Nanobody substitutions against a bacterial TfoX N-terminal domain-containing protein

Target sequence: MKRRKGCTEQKMFGGVCFMINGNMCVGPWKGSLIVRLAKEDHEKTQSLPHAKPMDITGRVMKGWARIEPAGISDDDDLKTWIDRAAKHARSLPAK

Starting nanobody (VHH): QVQLVEYGGGSVQAGGYLRLSCVASGSVDGILIEGWYRQAPGKERELVASIDSDGDTEYADSVKGRFTISRDNAKNTVYLQMNSLKPEDTAVYYCAALMLGENWKLYWGQGTQVTVSS

Here is the predicted structure of the unmutated complex.
């Protein structure tokens, strides 16, 4: 993730998560990319190629998505996902 | 690492009420979502209620209108208010937290027994 205004790196549990104004933006997970997007866009996001739900709790976490490696292997596709998540994170109250 | 400790389990008559507490300590800033799960004898553990970092809640259909999850961030404590209890609510209740991290892992409390007599 390129350095952007308000963006920081934070090491968590053996990985690096990228935060914007204290809100999680993107993070890696076993070759996939975890992104945080608007809850109201959840169904739209899940209709996009290679986007899978985060449901580790036993229920779907609305707004969160796991982007499979095939969806981020192209640098332009990776950048698109990161830009979407950054836009959402900047819209949240600073923490 | 986060540590979760449940309080408030016990025995009550049908129609009664209980309030469970889950106190979190340690790396609490990494918690994404917290929840209450339960496991009745001979059954699989099921999610009862959850609350995310925005305060949004979700409930299993079997408890909607009877159970309420809430959070006090100053005390790092999540509550489950259980009203209109039924014998089928009898189970061990577990607090859990989903933590940020490379492996995206649920952390569990020790569990507290809830027994509802008819």

All structures and binding outcomes here were computed predictions, with nothing measured experimentally. Numbering runs sequentially along each chain, not by an antibody scheme.

The target site combined hydrophobic strand residues (Met24, Trp29, Ile34, Trp64), a basic patch (Arg36, Lys39) and a loop bearing Ile56, Thr57, Arg59 and Met61. In the starting binder, Leu32 of CDR1 and Leu100 and Trp104 of CDR3 covered the hydrophobic surface, while Asp52, Asp54 and Asp56 of CDR2 paired with the basic patch. Binder Ile33, Tyr37, Leu47, Tyr59 and Leu98 met the loop. Each mutant was made from the best binder so far, called the parent.

Mutant 1. Predicted consequence of Asp56His, Glu58Ile, Leu98Phe and Leu106Ile: greatly weakened binding. In the parent, Asp56 formed a salt bridge with target Lys39, and Leu98 rested against target Ile56 and Met61. The mutant could not be placed reliably, so lost charge pairing and crowding by phenylalanine were only possible explanations. The parent was kept.

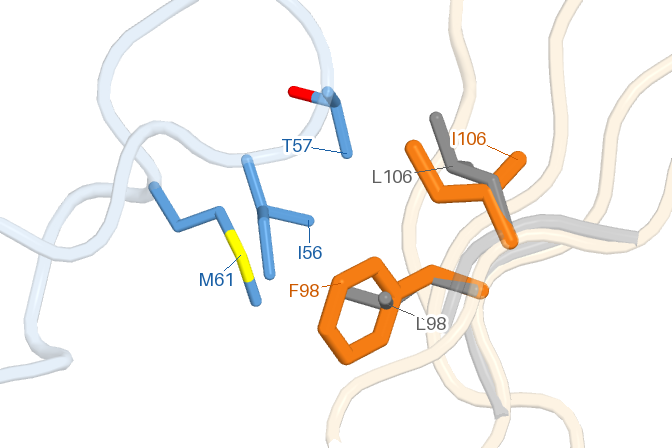
Leu98Phe and Leu106Ile overlaid on the parent's pose near target Ile56, Thr57 and Met61, with old side chains gray, new ones orange and target residues blue. The close-ups each come from a single predicted structure, whose polar contacts are dashed; the text counts only contacts that most of the models share.

Mutant 2. With Leu32Tyr and Glu102Arg, the target was predicted to be held about as tightly as before. Tyr32 kept leucine's contact with target Trp64, added a hydrogen bond to it and reached target Met61. Arg102 only grazed the target, whereas Glu102 had touched target Gly14 and made a backbone hydrogen bond to target Trp29. Gains and losses may have cancelled, and the parent stayed.

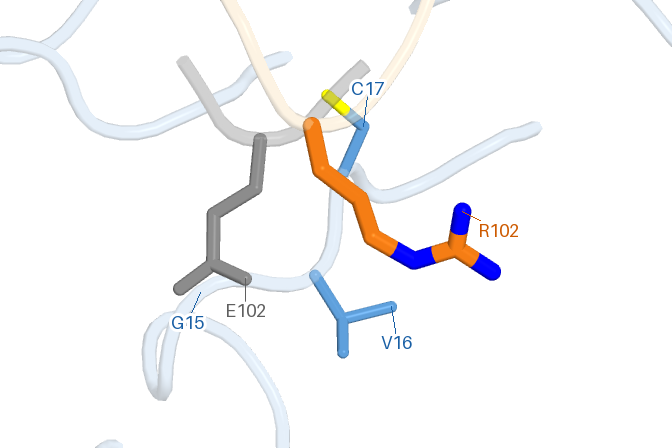
Glu102Arg near target Gly15, Val16 and Cys17, with the parent overlaid on the mutant's pose.

Mutant 3. The Ser53Thr, Leu100Lys mutant was assessed next, and its predicted binding was weaker than the parent's. Ser53 had only brushed target Arg36, but Leu100 had nestled against target Met12 and Met24. A charge among those methionines was plausibly unfavorable, although no dependable structure emerged to show it. Neither substitution was kept.

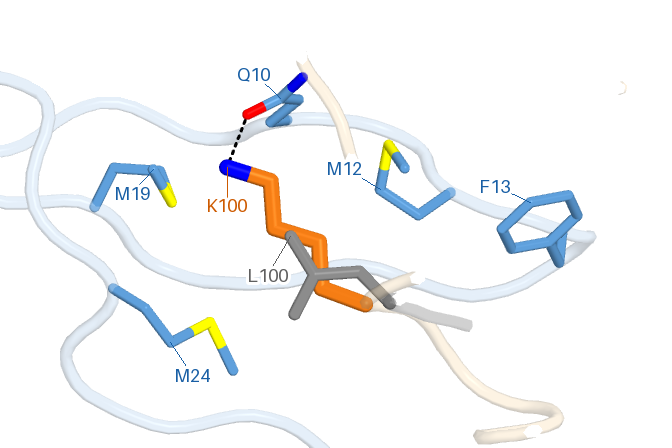
Leu100Lys with target Gln10, Met12, Phe13, Met19 and Met24.

Mutant 4. In the Asp52Glu, Asp54Gly, Asp56Ser, Leu100Ile mutant, modelled binding was far weaker than in the parent. All three aspartates had paired with target Lys39, and Asp54 also with target Arg36. Removing two negative charges probably mattered, but the new pose was uncertain and the effect of isoleucine could not be separated. The parent stood.

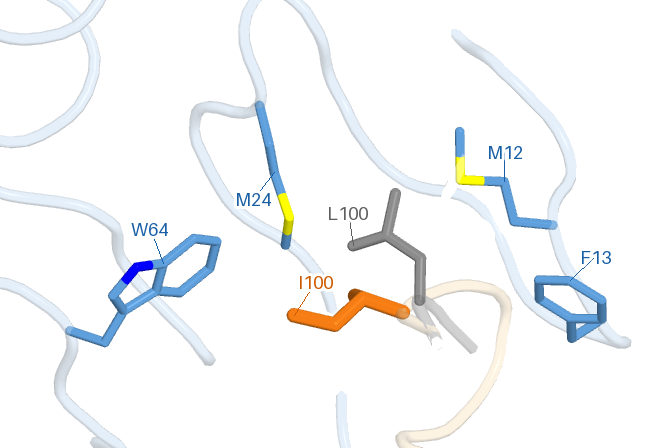
Leu100Ile overlaid on the parent's pose near target Met12, Phe13, Met24 and Trp64.

Mutant 5. The modelled complex suggested that Glu58Tyr and Asn103Tyr left binding essentially unchanged. Both positions had been marginal to the interface. Tyr58 now lay against target Arg59, while Tyr103 met target Phe13 and made a backbone hydrogen bond to target Trp29. Binder Tyr59 lost its backbone hydrogen bond to target Arg59, perhaps offsetting these gains. The parent was retained.

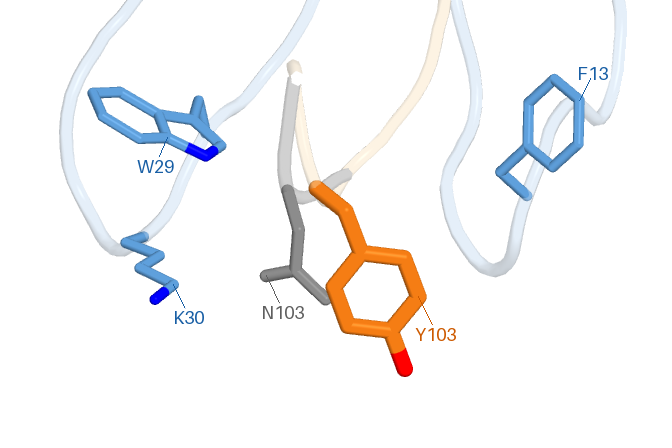
Asn103Tyr with target Phe13, Trp29 and Lys30.

Mutant 6. Computed consequence of Asp56Gly, Leu98Asn and Leu106Trp: much weaker binding. Glycine removed a charged partner of target Lys39, and polar asparagine replaced the leucine beside target Ile56 and Met61. Tryptophan added bulk where Leu106 had skimmed the same loop. Any of these could have hurt, and the new contacts were unresolved. None was carried forward.

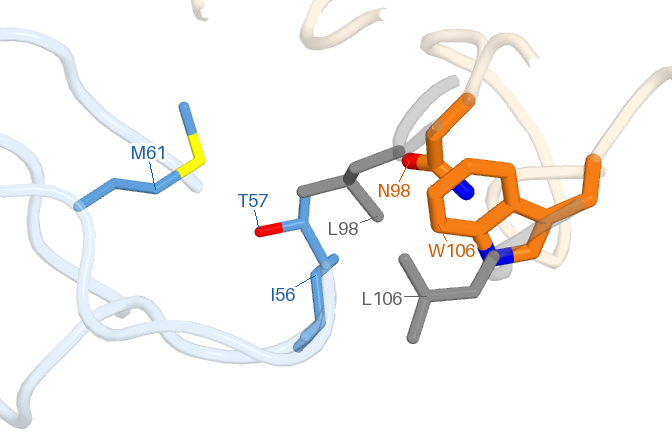
Leu98Asn and Leu106Trp with target Ile56, Thr57 and Met61.

Mutant 7. With Ile33Leu, Asp56Tyr and Leu98Tyr, the target was expected to be held far more weakly. Ile33 had touched target Thr57, next to the surface covered by binder Leu98. No trustworthy pose resulted, but tyrosine could not reproduce the salt bridge from Asp56 to target Lys39, and it may have fitted poorly at binder position 98. The parent remained.

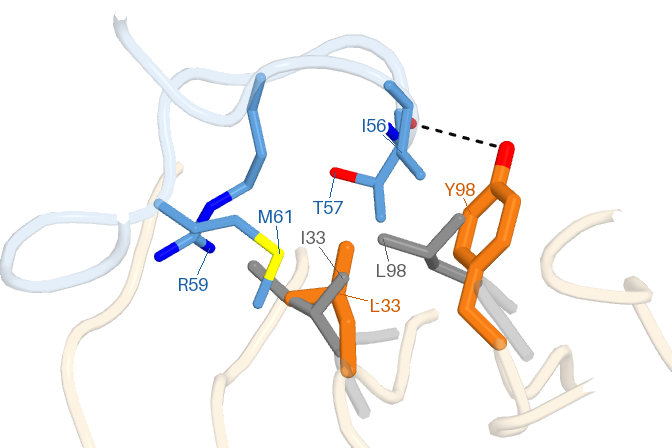
Leu98Tyr and Ile33Leu with target Ile56, Thr57, Arg59 and Met61.

Mutant 8. Assessed here was the Asp54Arg, Asp56Gly, Leu100Ser, Glu102Arg mutant, whose computed binding was far weaker than the parent's. Its placement was uncertain. Arg54 presumably faced repulsion from target Arg36 and Lys39, the former partners of Asp54, while small, polar Ser100 offered little to target Met12 and Met24. The mutant was dropped.

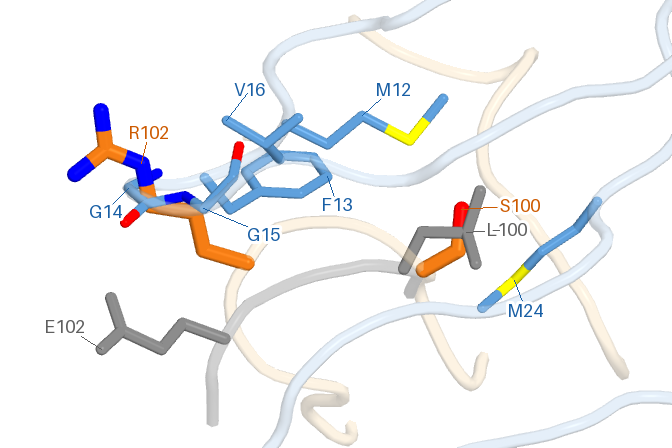
Glu102Arg and Leu100Ser overlaid on the parent's pose near target Met12, Phe13, Gly14, Gly15, Val16 and Met24.

Mutant 9. In the Leu32Met, Leu98Phe mutant, the predicted hold on the target was weaker than in the parent. Leu32 had contacted target Trp64, and Leu98 target Ile56 and Met61. Both replacements were hydrophobic and the acidic residues were intact, which suggested a problem of shape, though no reliable pose located it. The parent was kept.

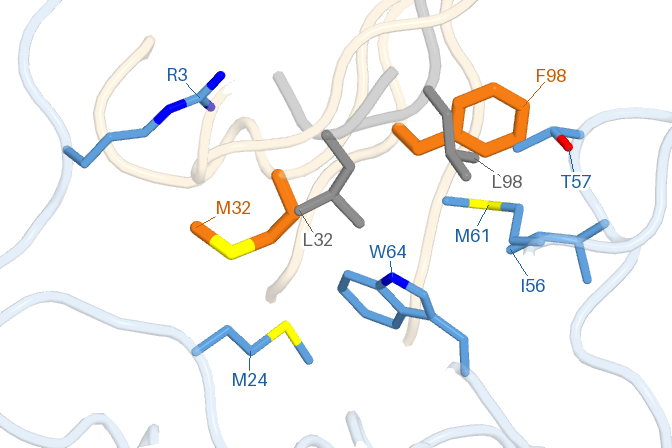
Leu98Phe and Leu32Met with target Arg3, Met24, Ile56, Thr57, Met61 and Trp64.

Mutant 10. Modelling suggested that Asp52Glu, Asp56Gly and Glu58Val loosened binding greatly. These CDR2 substitutions lengthened one partner of target Lys39, deleted another and removed an acid near target Arg59. A poorer charge match was the likely cause, but the complex was too uncertain to confirm it. The parent stayed.

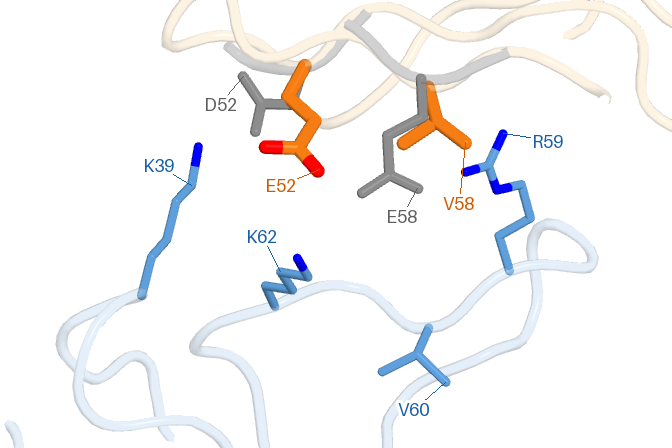
Asp52Glu and Glu58Val overlaid on the parent's pose near target Lys39, Arg59, Val60 and Lys62.

Mutant 11. Predicted consequence of Leu100Phe and Gly101Val: strengthened binding. Phe100 kept the contact with target Met24 and exchanged target Met12 for Phe18 and Pro28. Val101 made no lasting contact, where glycine had brushed target Met12 and Phe13. The larger ring plausibly covered the hydrophobic surface better, although valine could also have reshaped CDR3. This mutant became the parent.

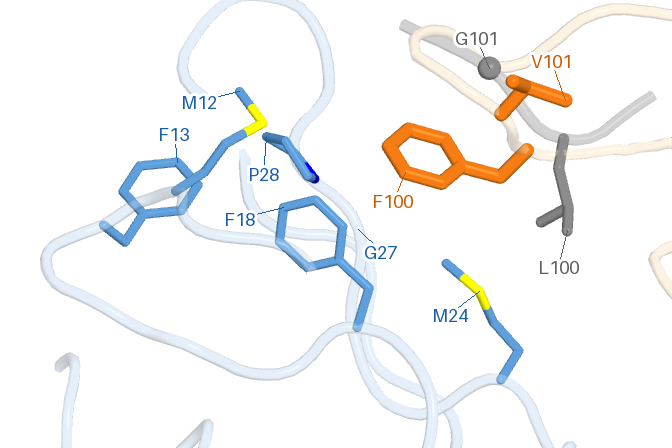
Leu100Phe and Gly101Val with target Met12, Phe13, Phe18, Met24, Gly27 and Pro28.

Mutant 12. With Ile33Glu, Glu58Tyr, Glu102Arg and Asn103Tyr, the target was predicted to be held more tightly. Ile33, which in this parent touched target Met61, gave way to a glutamate that formed a salt bridge with target Arg59. Tyr58 lay against the same arginine, and binder Trp104 gained a hydrogen bond to the backbone of target Gly27. Binder positions 102 and 103 had no stable contact before or after. Giving the arginine both an acid and a ring may have helped, but no substitution was isolated. All four were carried forward.

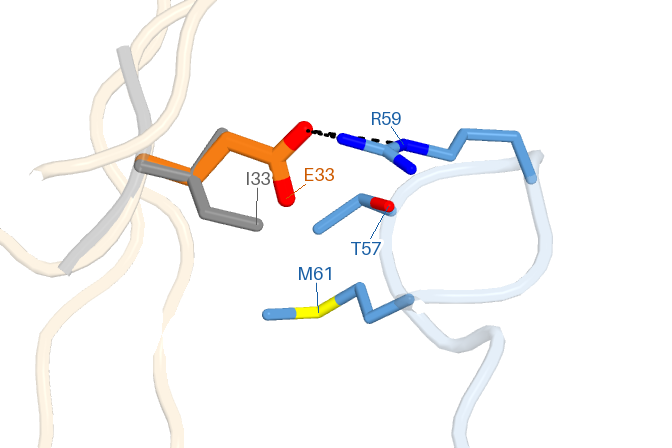
Ile33Glu with target Thr57, Arg59 and Met61.

Mutant 13. The Leu32Tyr, Glu33Asp, Tyr58Glu, Leu98Gly mutant was examined, and its predicted binding was far weaker than the parent's. Asp33 and Glu58 both formed salt bridges with target Arg59, and Tyr32 hydrogen-bonded to the backbone of target Met24. Gly98, however, gave up nearly all of leucine's packing against target Ile56, Thr57 and Met61, and binder Trp104 lost its hydrogen bond to target Gly27. The added polar contacts apparently could not compensate. The parent stood.

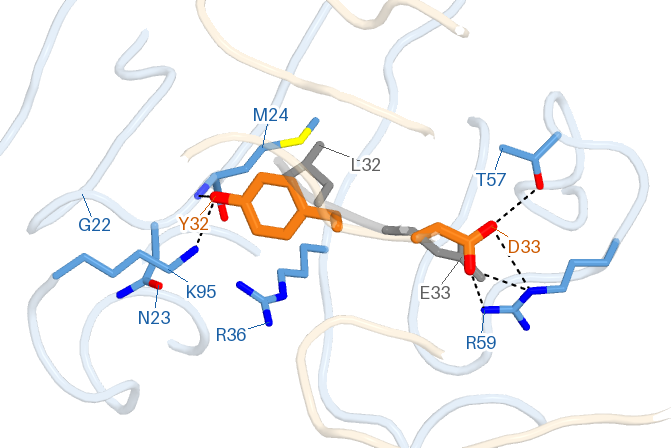
Leu32Tyr and Glu33Asp with target Gly22, Asn23, Met24, Arg36, Thr57, Arg59 and Lys95.

Mutant 14. In the Asp56Thr, Arg102Lys mutant, computed binding was weaker than in the parent. Thr56 made a hydrogen bond to target Lys39 in place of the salt bridge, while neither residue at binder position 102 engaged the target steadily. This pointed to the charge of Asp56, beyond its polarity, as the useful feature. Neither substitution was kept.

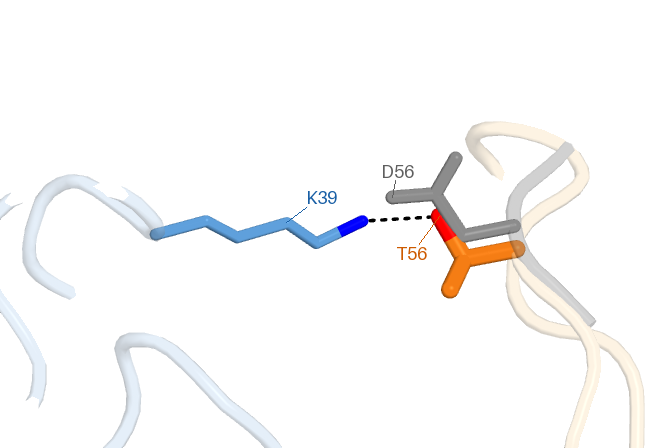
Asp56Thr with target Lys39.

Mutant 15. Modelling indicated that Glu33Asn, Ser50Arg and Asp52Arg loosened binding sharply. Glu33 had paired with target Arg59, which Ser50 grazed, and Asp52 with target Lys39. No credible pose was obtained, but removing two acids and adding two arginines probably set like charges against each other. The parent was retained.

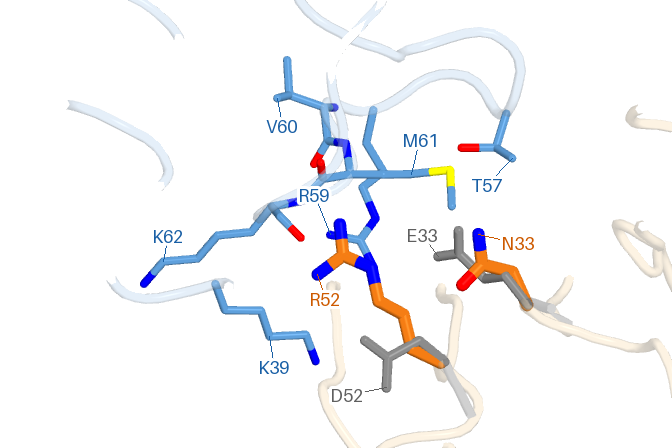
Glu33Asn and Asp52Arg overlaid on the parent's pose near target Lys39, Thr57, Arg59, Val60, Met61 and Lys62.

Mutant 16. Modelled consequence of Leu32Trp, Val101Gly and Trp104Ile: stronger binding. Trp32 lay against target Arg36 and Trp64, where leucine had met target Met24 and Trp64. The smaller Ile104 kept target Met24, Gly27, Trp29 and Ile34 and added Cys17, but lost target Met54, Ile56 and Trp64 and the hydrogen bonds to the target backbone. Binder Phe100 left target Phe18 and reached Trp64, and binder Asp52 gained a salt bridge with target Arg59. The restored glycine may have let CDR3 settle differently, though the contributions were inseparable. This mutant became the parent.

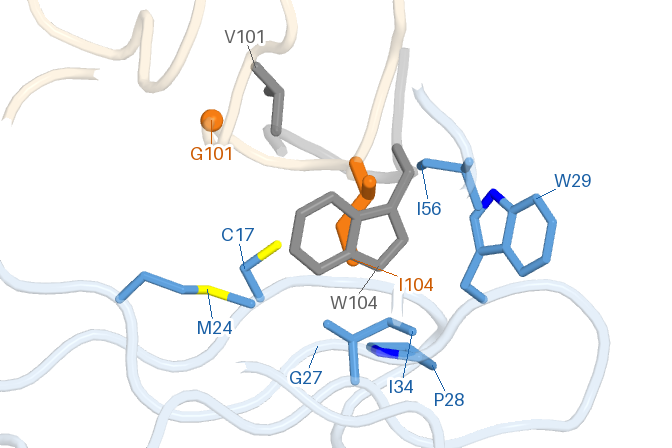
Trp104Ile and Val101Gly with target Cys17, Met24, Gly27, Pro28, Trp29, Ile34 and Ile56.

Mutant 17. With Trp32Tyr and Asp56Glu, the target was expected to be held about equally tightly. Tyr32 traded target Arg36 for Met61 and hydrogen-bonded to target Trp64 while still lying against it. Glu56 preserved the salt bridge with target Lys39, although binder Asp52 lost its bridge to target Arg59. Conserving a ring and an acid seemed sufficient here. The parent stayed.

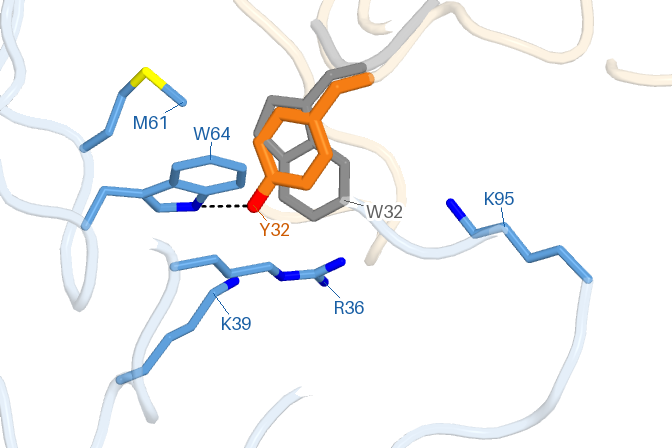
Trp32Tyr with target Arg36, Lys39, Met61, Trp64 and Lys95.

Mutant 18. The Asp56Glu, Met99Leu, Lys105Glu mutant was assessed, and its predicted binding was weaker than the parent's. Glu56 again paired with target Lys39, and binder positions 99 and 105 had no persistent contact before or after, so direct contacts did not explain the result. An indirect shift was possible, since binder Arg102 lost target Val16 and Cys17, and binder Asp54 switched from target Lys39 to Arg36. The parent was kept.

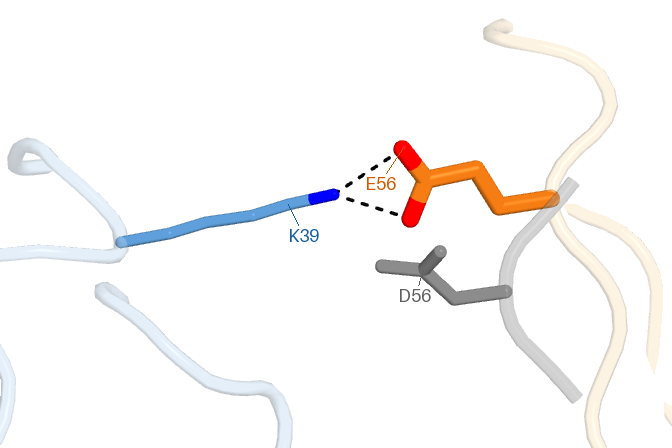
Asp56Glu with target Lys39.

The best design overall was mutant 16: QVQLVEYGGGSVQAGGYLRLSCVASGSVDGIWEEGWYRQAPGKERELVASIDSDGDTYYADSVKGRFTISRDNAKNTVYLQMNSLKPEDTAVYYCAALMFGRYIKLYWGQGTQVTVSS

It differed from the start by Leu32Trp, Ile33Glu, Glu58Tyr, Leu100Phe, Glu102Arg, Asn103Tyr and Trp104Ile. Its predicted binding was far stronger than the starting nanobody's, and its interface was modelled with confidence.

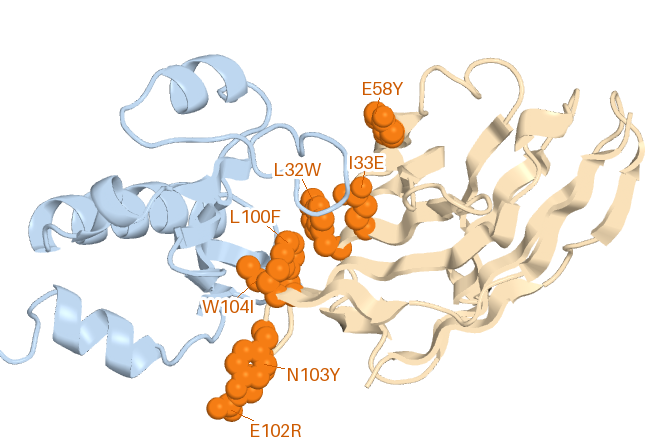
The whole final complex, with the target pale blue, the binder pale orange and side chains that differ from the start as orange spheres.

Against this target, the predictions favored acids facing the basic residues. Binder Asp52, Asp54 and Asp56 surrounded target Lys39, while binder Glu33 and Asp52 paired with target Arg59, with binder Tyr58 alongside. Framework Tyr37 and Leu47, together with Leu98 of CDR3, held the target loop from Thr57 to Met61.

On the hydrophobic strands, the predictions favored an aromatic residue at binder position 32 against target Trp64, phenylalanine at 100 over target Met24 and Trp64, and, in that company, isoleucine at 104 beside target Trp29 and Ile34. Binder Arg102 and Tyr103 lined the target stretch from Gly15 to Cys17, though neither showed a benefit of its own.

The predictions argued against adding positive charge to CDR2, putting a polar residue at binder position 100, removing the acid at 56 or replacing Leu98. Every mutant with one of those changes fared worse, although each carried other substitutions too. Extra hydrogen bonds and salt bridges did not ensure better predicted binding, and the favored designs kept both the charge match and the hydrophobic packing.